Biochemist: Which surface does this antibody Fv cover on its target, a phage tail assembly protein from Selenomonadaceae?

The target, possibly a single domain: MKKETVFETADGKKLHLSLNIRDMMAIERDIDCSLFAVMTDVGMGYMRSMTVKFTASVLRHAMPKGTTEEDAEKLIEEHCHAGGTLDGLNTVVLNTLFATGMFTPGKVEEAAEEK

The starting Fv: VH: EVQLVESGGGVVQPGGSLRLSCAVSGFTVSSYGMHWVRQAPGKGLDWVSLILANGSKTYYADSVKGRFTISRDSSKNSLYLQMNSLRTEDTALYYCAKDASGGGLVGLFIFDIWGQGTMVTVSS VL: DIQMTQSPSSLSASVGDRVTITCRASQSIIPLLNWYQQKPGKAPKLLIYVAEFLHSGVPSRFSGSGSGTDFTLTISSLQPEDFATYYCQQKGKFPLTFGPGTKVDIK

Backbone model:
Amino acid sequence: MKKETVFETADGKKLHLSLNIRDMMAIERDIDCSLFAVMTDVGMGYMRSMTVKFTASVLRHAMPKGTTEEDAEKLIEEHCHAGGTLDGLNTVVLNTLFATGMFTPGKVEEAAEEK
Amino acid sequence: EVQLVESGGGVVQPGGSLRLSCAVSGFTVSSYGMHWVRQAPGKGLDWVSLILANGSKTYYADSVKGRFTISRDSSKNSLYLQMNSLRTEDTALYYCAKDASGGGLVGLFIFDIWGQGTMVTVSS
Amino acid sequence: DIQMTQSPSSLSASVGDRVTITCRASQSIIPLLNWYQQKPGKAPKLLIYVAEFLHSGVPSRFSGSGSGTDFTLTISSLQPEDFATYYCQQKGKFPLTFGPGTKVDIK
């Protein structure tokens, strides 16, 4: 059910990103907003919910335990300084969120993975 | 078993009206976003309308806005498309489709379940 | 509106071939693209959502990739049951739009 996504940093390192329920709750606390509300806004083309704060929060909580807010901010800065775009990062962020299986009703309705 | 069954298609003259129905089984119609998608004979797919799971918020393609109305009836577990002022370019097989939305409050805009369609022919 | 194009419009291939279909959006939709299979006389069937996620029950020979404006659907080893028309659909911006389709015929 749960898959990780891979993000290649500017210096060629491969980061493995995944989210569990605790991570998603932490993201919702960081952004003070429901992840379902964000995912609906994005699907409607309303990018206002895809803030840099949102991106940083997802990256932080999808990386290994002990990753700090500063670590995620630095990752974003290094990506952009190397010529990357926020669209590229947000692709990784969205893929990581969809990999949880929470945003496909068949898997969520059948399994109690989000306890 | 999850199933969507469309009905109400037929032949009508330009300017006429039809009401399409989609009988839903295997889930509650108000728990998910529901769409109408059409396909003209020998052509591709064309999104028509959406009603979001949690209420009366509705959306329409520009080509049908003001003429078509999407609605649902929870007591009959059914989705409807009222089509008024029909034009020849509205001729198509009309599918109802379930949005993959979780929890019934939002749309994910992934069409995970489709009906078999009901044919609407608009000709003089 | 986001215009979607697909290439090729049709192709013929042999059983066992690797088949690649492309879909292009007129502006960035990040990875917000779905793929559907439609066999003659049947309703469309979801294959892949959000560019790369395989829907439940879809054979693993199907895969998707892409982000931004350019997307691919790949069938690693074409089977007789894969004869169909394939449509991409974007969900990055309303109104929702489909590509014109790619017809896959078996030689």

Structural biologist: A largely hydrophobic one, spanning helical residues from Phe36 to Met44 and Asp87 to Ala99, plus a loop around Pro105. Numbering is sequential along each chain, not an antibody scheme. All structures and mutation effects here come from computational predictions, not measurements.

Biochemist: How should light E52S/S56L rank against the starting design?

Structural biologist: Above it in predicted binding, so it becomes the current lead. In CDR-L2, Glu52 hydrogen-bonds to target Asn95, which the shorter, neutral serine only grazes. Position 56 makes no consistent contact either way. The contacts don't explain the gain, and neither mutation can be credited alone.

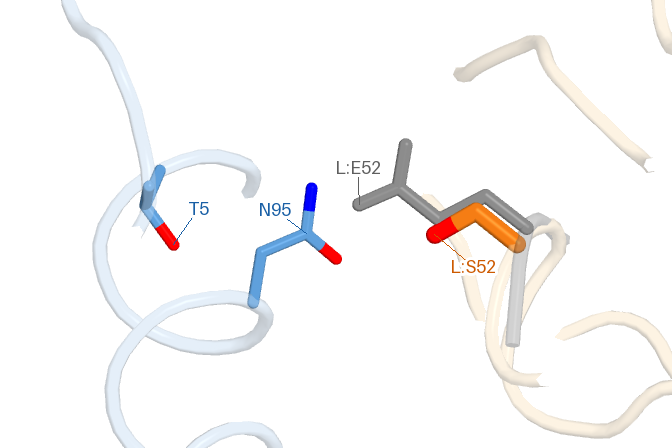
Light E52S, with the old side chain gray, the new one orange, and target Thr5 and Asn95 blue. Dashes in these pictures mark polar contacts in a single prediction; the discussion ignores those that don't recur across predictions.

Biochemist: What's the verdict on heavy G107V/I110A with light L56S?

Structural biologist: Unfavourable, with weaker predicted binding. In CDR-H3, Val107 skims target Thr40 and Gly43, while trimming Ile110 removes its packing against target Pro105. That loss may outweigh the new contacts: light Ser56 with target Lys107, heavy Leu52 with target Met44, and heavy Leu108 with target Phe98.

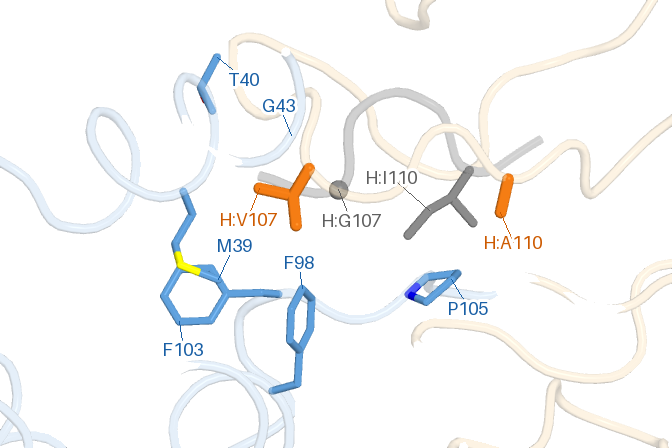
Heavy G107V/I110A with target Thr40, Gly43, Phe98 and Pro105.

Biochemist: Consider light Y49N. Does it raise, lower or preserve binding?

Structural biologist: It lowers predicted binding sharply. This framework tyrosine lies against target Phe98 and Pro105, and with asparagine no reliable binding arrangement emerges. A small amide probably cannot replace the broad surface tyrosine offers those rings.

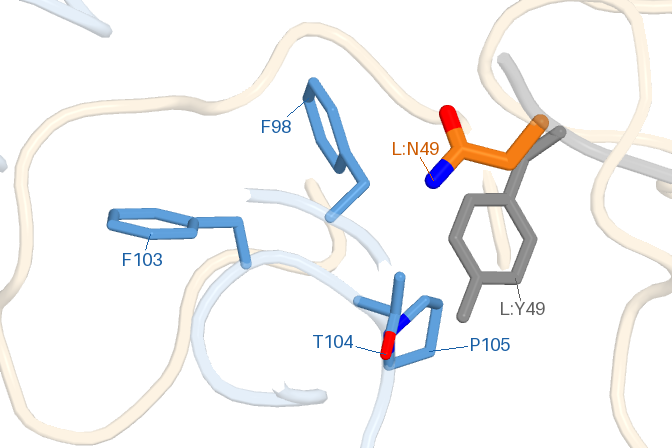
Light Y49N with target Phe98, Phe103, Thr104 and Pro105.

Biochemist: After heavy L108G with light L56M, does the antibody attach better?

Structural biologist: No, it is predicted to attach far less well, and its placement becomes uncertain. In the current lead, CDR-H3 Leu108 rests against target Met44, while light Leu56 has no regular partner. Glycine removes a hydrophobic side chain and may loosen the loop, making it the likelier cause.

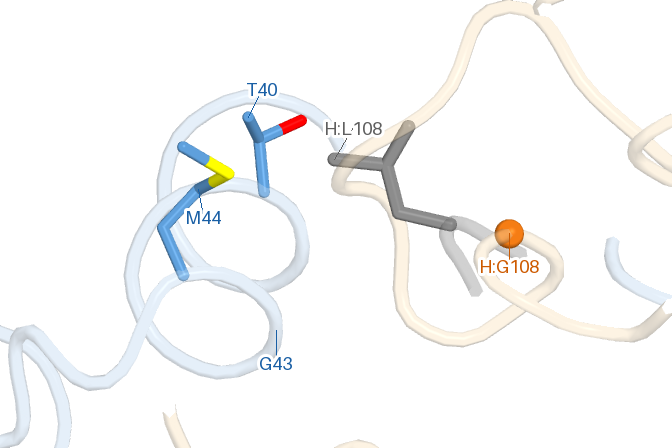
Heavy L108G with target Thr40, Gly43 and Met44.

Biochemist: Predict the consequence of heavy A100L/F109Y with light L32Y for target engagement.

Structural biologist: Probably much weaker engagement. CDR-H3 Ala100 normally meets target Pro105, heavy Phe109 covers target Gly43 and Met44, and CDR-L1 Leu32 meets target Leu94. Every replacement is larger, and the tyrosines add polar hydroxyls. Crowding is plausible, but there is no dependable structure to locate it.

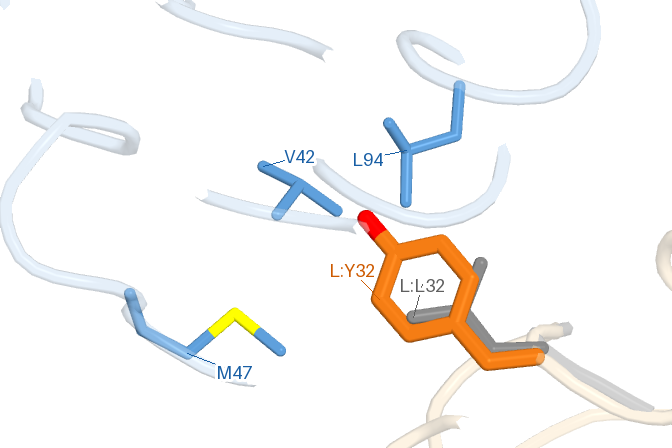
Light L32Y laid onto the earlier design's pose, with target Val42, Met47 and Leu94.

Biochemist: Where does heavy G104Y/I110F rank against the current lead?

Structural biologist: Below it in predicted binding. In CDR-H3, Tyr104 packs against target Phe36, which glycine only brushes, and Phe110 keeps isoleucine's contact with target Pro105. Those contacts don't account for the decline; perhaps the loop accommodates the bulky rings poorly.

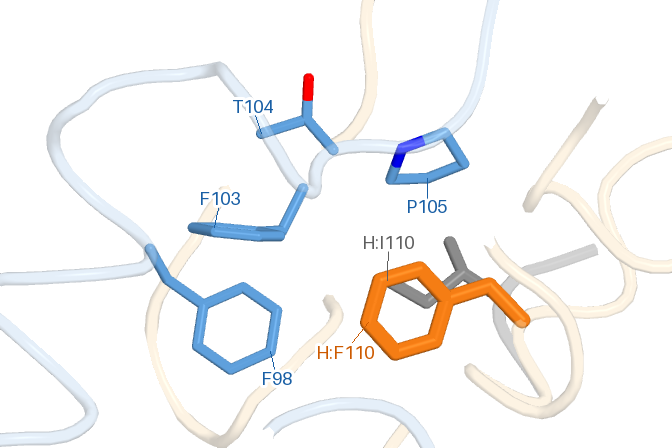
Heavy I110F with target Phe98, Phe103, Thr104 and Pro105.

Biochemist: And the verdict on heavy L52I with light F53V/L56K?

Structural biologist: Strongly unfavourable, with much weaker predicted binding and no trustworthy placement. Neither heavy Leu52, in CDR-H2, nor light Leu56 consistently touches the target in the current lead. CDR-L2 Phe53, however, spreads over target Asn95, Phe98 and Ala99, so losing its ring is the main suspect.

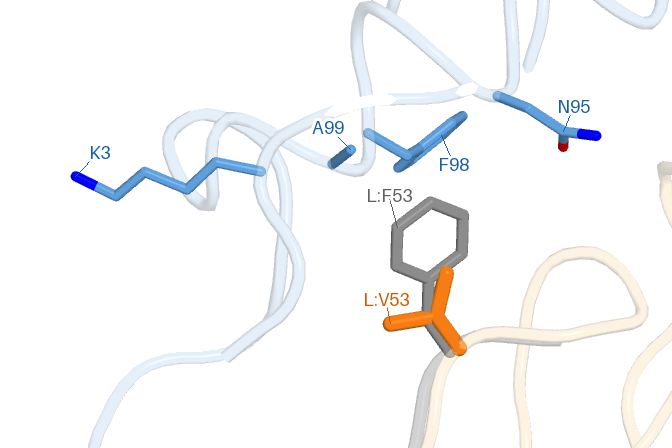
Light F53V with target Lys3, Asn95, Phe98 and Ala99.

Biochemist: Does heavy V106D raise, lower or preserve binding?

Structural biologist: It raises predicted binding, and this design becomes the current lead. The CDR-H3 valine contacts target Phe36, Met39 and Phe103, whereas aspartate sits against Thr40. Giving up hydrophobic packing for a charge usually looks costly. The polar threonine may suit aspartate and let the loop settle differently, though that is an inference.

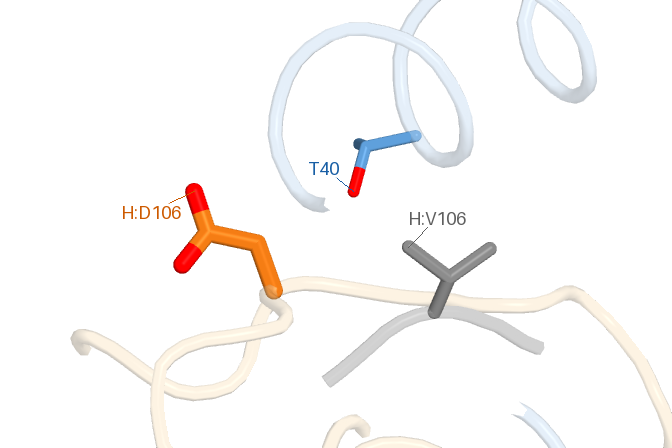
Heavy V106D with target Thr40, the old binder laid onto the new pose.

Biochemist: Does the antibody attach better with heavy L105A and light H55Q/K91F?

Structural biologist: Yes, it is predicted to attach better, and all three carry forward. CDR-H3 Ala105 retains leucine's contact with target Phe36, and CDR-L2 Gln55 retains histidine's with target Pro105. CDR-L3 Phe91 grazes target Val42 and Gly43 as lysine does, but no longer Phe98. Heavy Asp106 also gains a backbone hydrogen bond to target Thr40. That bond, or removing a charge near nonpolar surface, could help, but the contributions cannot be separated.

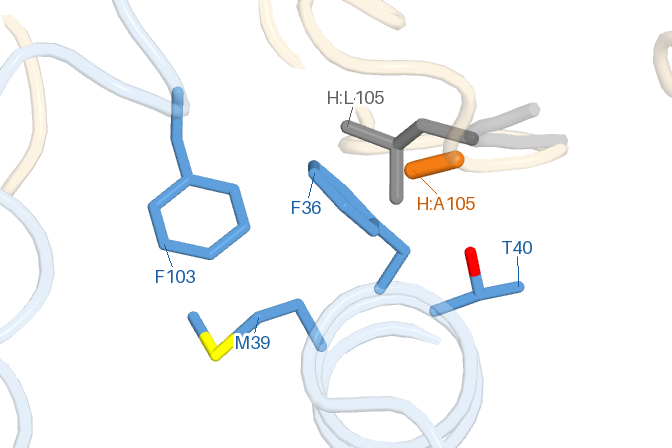
Heavy L105A with target Phe36, Met39, Thr40 and Phe103.

Biochemist: What do you predict for engagement with heavy F109I and light F53V?

Structural biologist: Much weaker engagement is expected, with no convincing bound arrangement. Heavy Phe109 now lies across target Thr40, Gly43 and Met44, and light Phe53 across target Asn95, Phe98 and Ala99. Both mutations replace a flat ring with a smaller, branched side chain that probably covers a helix less well.

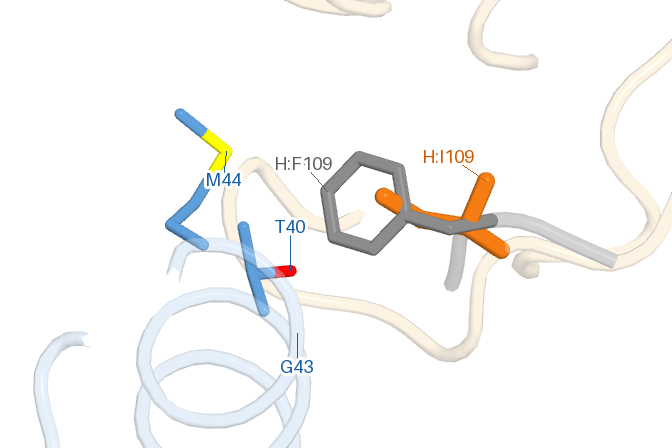
Heavy F109I laid onto the earlier design's pose, with target Thr40, Gly43 and Met44.

Biochemist: How should heavy G104S/G107I be ranked?

Structural biologist: Below the current lead, by prediction. Heavy Ser104 makes fuller contact with target Phe36, but heavy Ile107 loses glycine's backbone hydrogen bond to target Thr40 and only skims Met39, Thr40 and Met44. Heavy Leu108 also leaves target Phe103, and heavy Phe109 leaves Thr40. As with G107V, a branched side chain may disturb the loop's fit, although neither mutation appears alone.

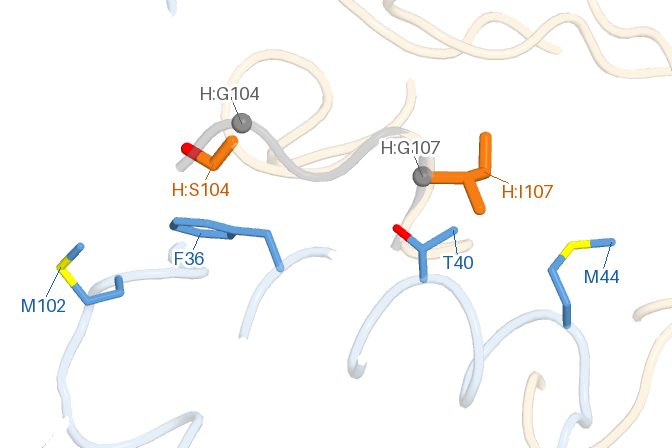
Heavy G104S/G107I with target Phe36, Thr40, Met44 and Met102.

Biochemist: What's the verdict on heavy F109Y with light V50W/F94T?

Structural biologist: Very unfavourable: predicted binding falls steeply, and the complex is poorly defined. Tyrosine adds a hydroxyl to the ring covering target Thr40, Gly43 and Met44. Tryptophan may crowd the spot where CDR-L2 Val50 meets target Phe98, and threonine removes the CDR-L3 ring beside target Met44. Any of them could be responsible.

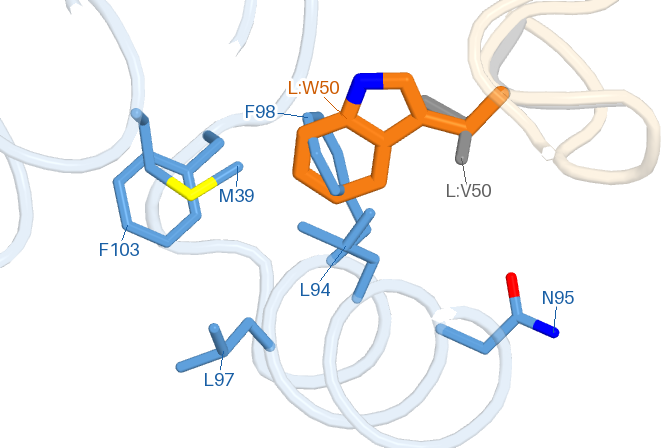
Light V50W laid onto the earlier design's pose, with target Leu94, Asn95, Phe98 and Phe103.

Biochemist: Consider heavy L108Y with light P31A. Is binding raised, lowered or preserved?

Structural biologist: Lowered, in the prediction. Tyrosine keeps leucine's contacts with target Met39 and Phe103. In CDR-L1, alanine scarcely reaches target Thr91 and Leu94, where proline packs. Light Ser67 loses its hydrogen bond to Thr91, although light Leu32 picks up target Val42. Proline's rigidity may help seat this loop, but the tyrosine could also carry a cost.

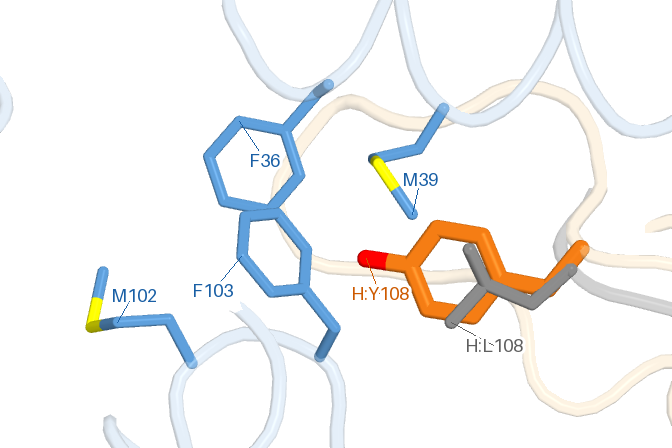
Heavy L108Y with target Phe36, Met39, Met102 and Phe103.

Biochemist: Predict what light Y49D does to engagement.

Structural biologist: It is expected to weaken greatly. Aspartate gives up tyrosine's packing against target Phe98 and Pro105 and merely brushes Thr104. Heavy Ala100, Ile110 and Asp112 all lose Pro105 too. Together with Y49N, this suggests that the ring helps hold the target's loop against CDR-H3, which neither small polar replacement manages, charged or not.

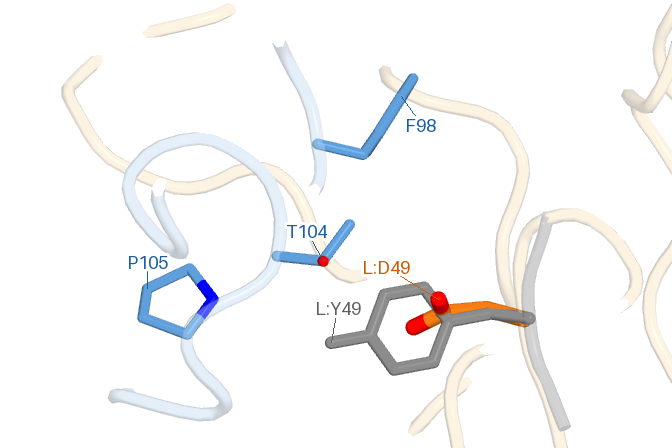
Light Y49D with target Phe98, Thr104 and Pro105.

Biochemist: After light L32W, does the antibody attach better than before?

Structural biologist: No, predicted attachment is far poorer. Leu32 makes a hydrophobic contact with target Leu94, and the tryptophan design has no well-defined position on the target. Since tryptophan is also hydrophobic, its size or shape is probably the problem, consistent with the design containing L32Y.

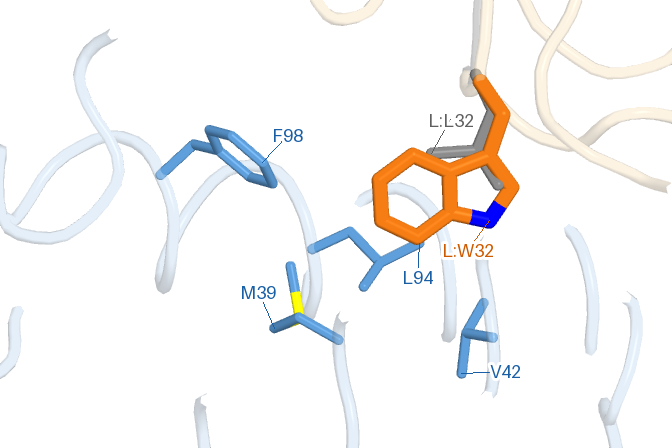
Light L32W with target Met39, Val42, Leu94 and Phe98.

Biochemist: Where does light F53V rank on its own?

Structural biologist: Far below the current lead in predicted binding. Phenylalanine reaches target Asn95, Phe98 and Ala99, while valine makes no lasting contact. A new contact between light Tyr49 and target Thr104 does not compensate. Valine seems too short, and this mutation could suffice to explain both earlier designs containing it, without showing that their other mutations are harmless.

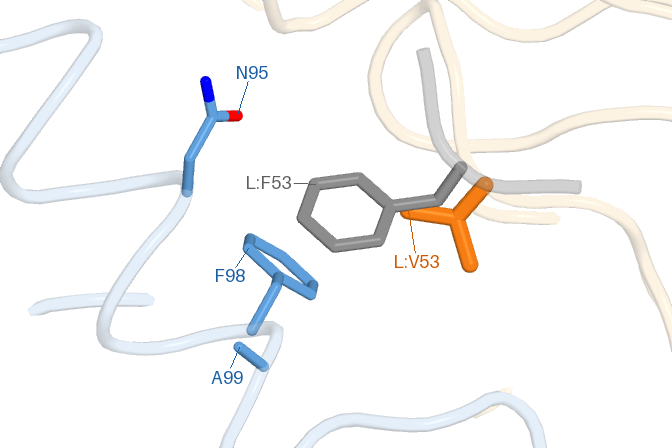
Light F53V with target Asn95, Phe98 and Ala99.

Biochemist: What's the verdict on heavy A105G?

Structural biologist: Neutral. Predicted binding is about unchanged, so the current lead keeps alanine. Glycine loses the contact with target Phe36, and heavy Asp106 exchanges its backbone hydrogen bond to target Thr40 for packing there. Neither lost interaction appears essential.

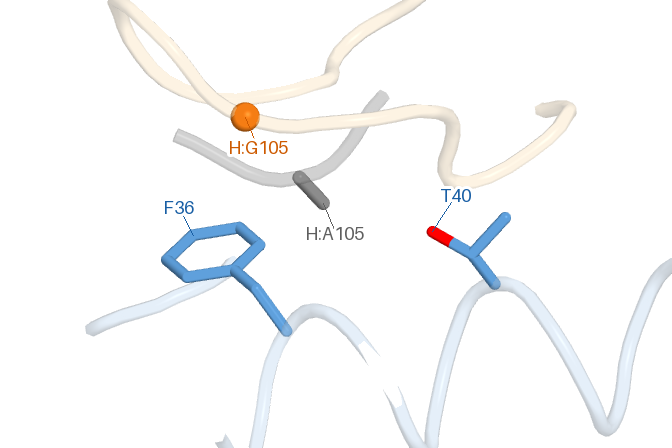
Heavy A105G with target Phe36 and Thr40.

Biochemist: Which design is best overall?

Structural biologist: The one carrying heavy L105A/V106D and light E52S/H55Q/S56L/K91F. Its predicted binding is far better than the starting design's, with moderate confidence in the modelled interface.

Its sequence: VH: EVQLVESGGGVVQPGGSLRLSCAVSGFTVSSYGMHWVRQAPGKGLDWVSLILANGSKTYYADSVKGRFTISRDSSKNSLYLQMNSLRTEDTALYYCAKDASGGGADGLFIFDIWGQGTMVTVSS VL: DIQMTQSPSSLSASVGDRVTITCRASQSIIPLLNWYQQKPGKAPKLLIYVASFLQLGVPSRFSGSGSGTDFTLTISSLQPEDFATYYCQQFGKFPLTFGPGTKVDIK

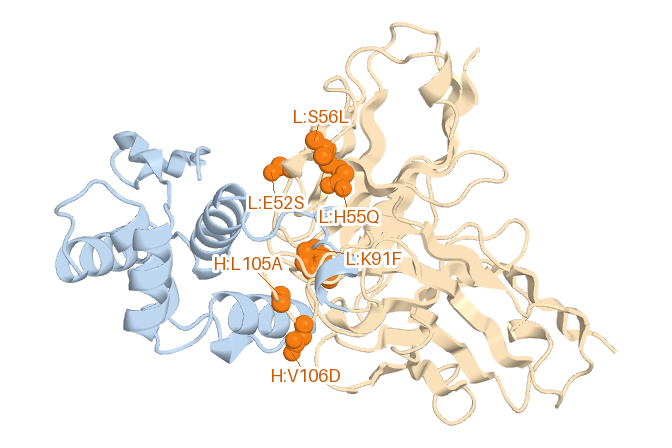
The whole final complex, with the target pale blue, the binder pale orange and side chains that differ from the start as orange spheres.

Biochemist: So what does this target want from a binder?

Structural biologist: The predictions favour aromatic rings at light 49, against target Phe98 and Pro105, and light 53, against target Asn95, Phe98 and Ala99, plus a moderately sized hydrophobic residue at light 32 against target Leu94. They also prefer aspartate to valine at heavy 106, beside target Thr40. Single mutations support each of these.

Combined mutations suggest, less firmly, keeping heavy Gly107 close to target Thr40, heavy Leu108 against target Met39 and Phe103, heavy Phe109 over target Gly43 and Met44, and heavy Ile110 against target Pro105. The same goes for light Pro31 and Val50 along the helix bearing target Leu94 and Phe98, and light Phe94 beside target Met44. Heavy 105 can be small.

The predictions argue against small polar residues at light 49, valine at light 53, large rings at light 32 and, tentatively, branched side chains at heavy 107. On this hydrophobic surface, they favour side chains of matching shape over added bulk.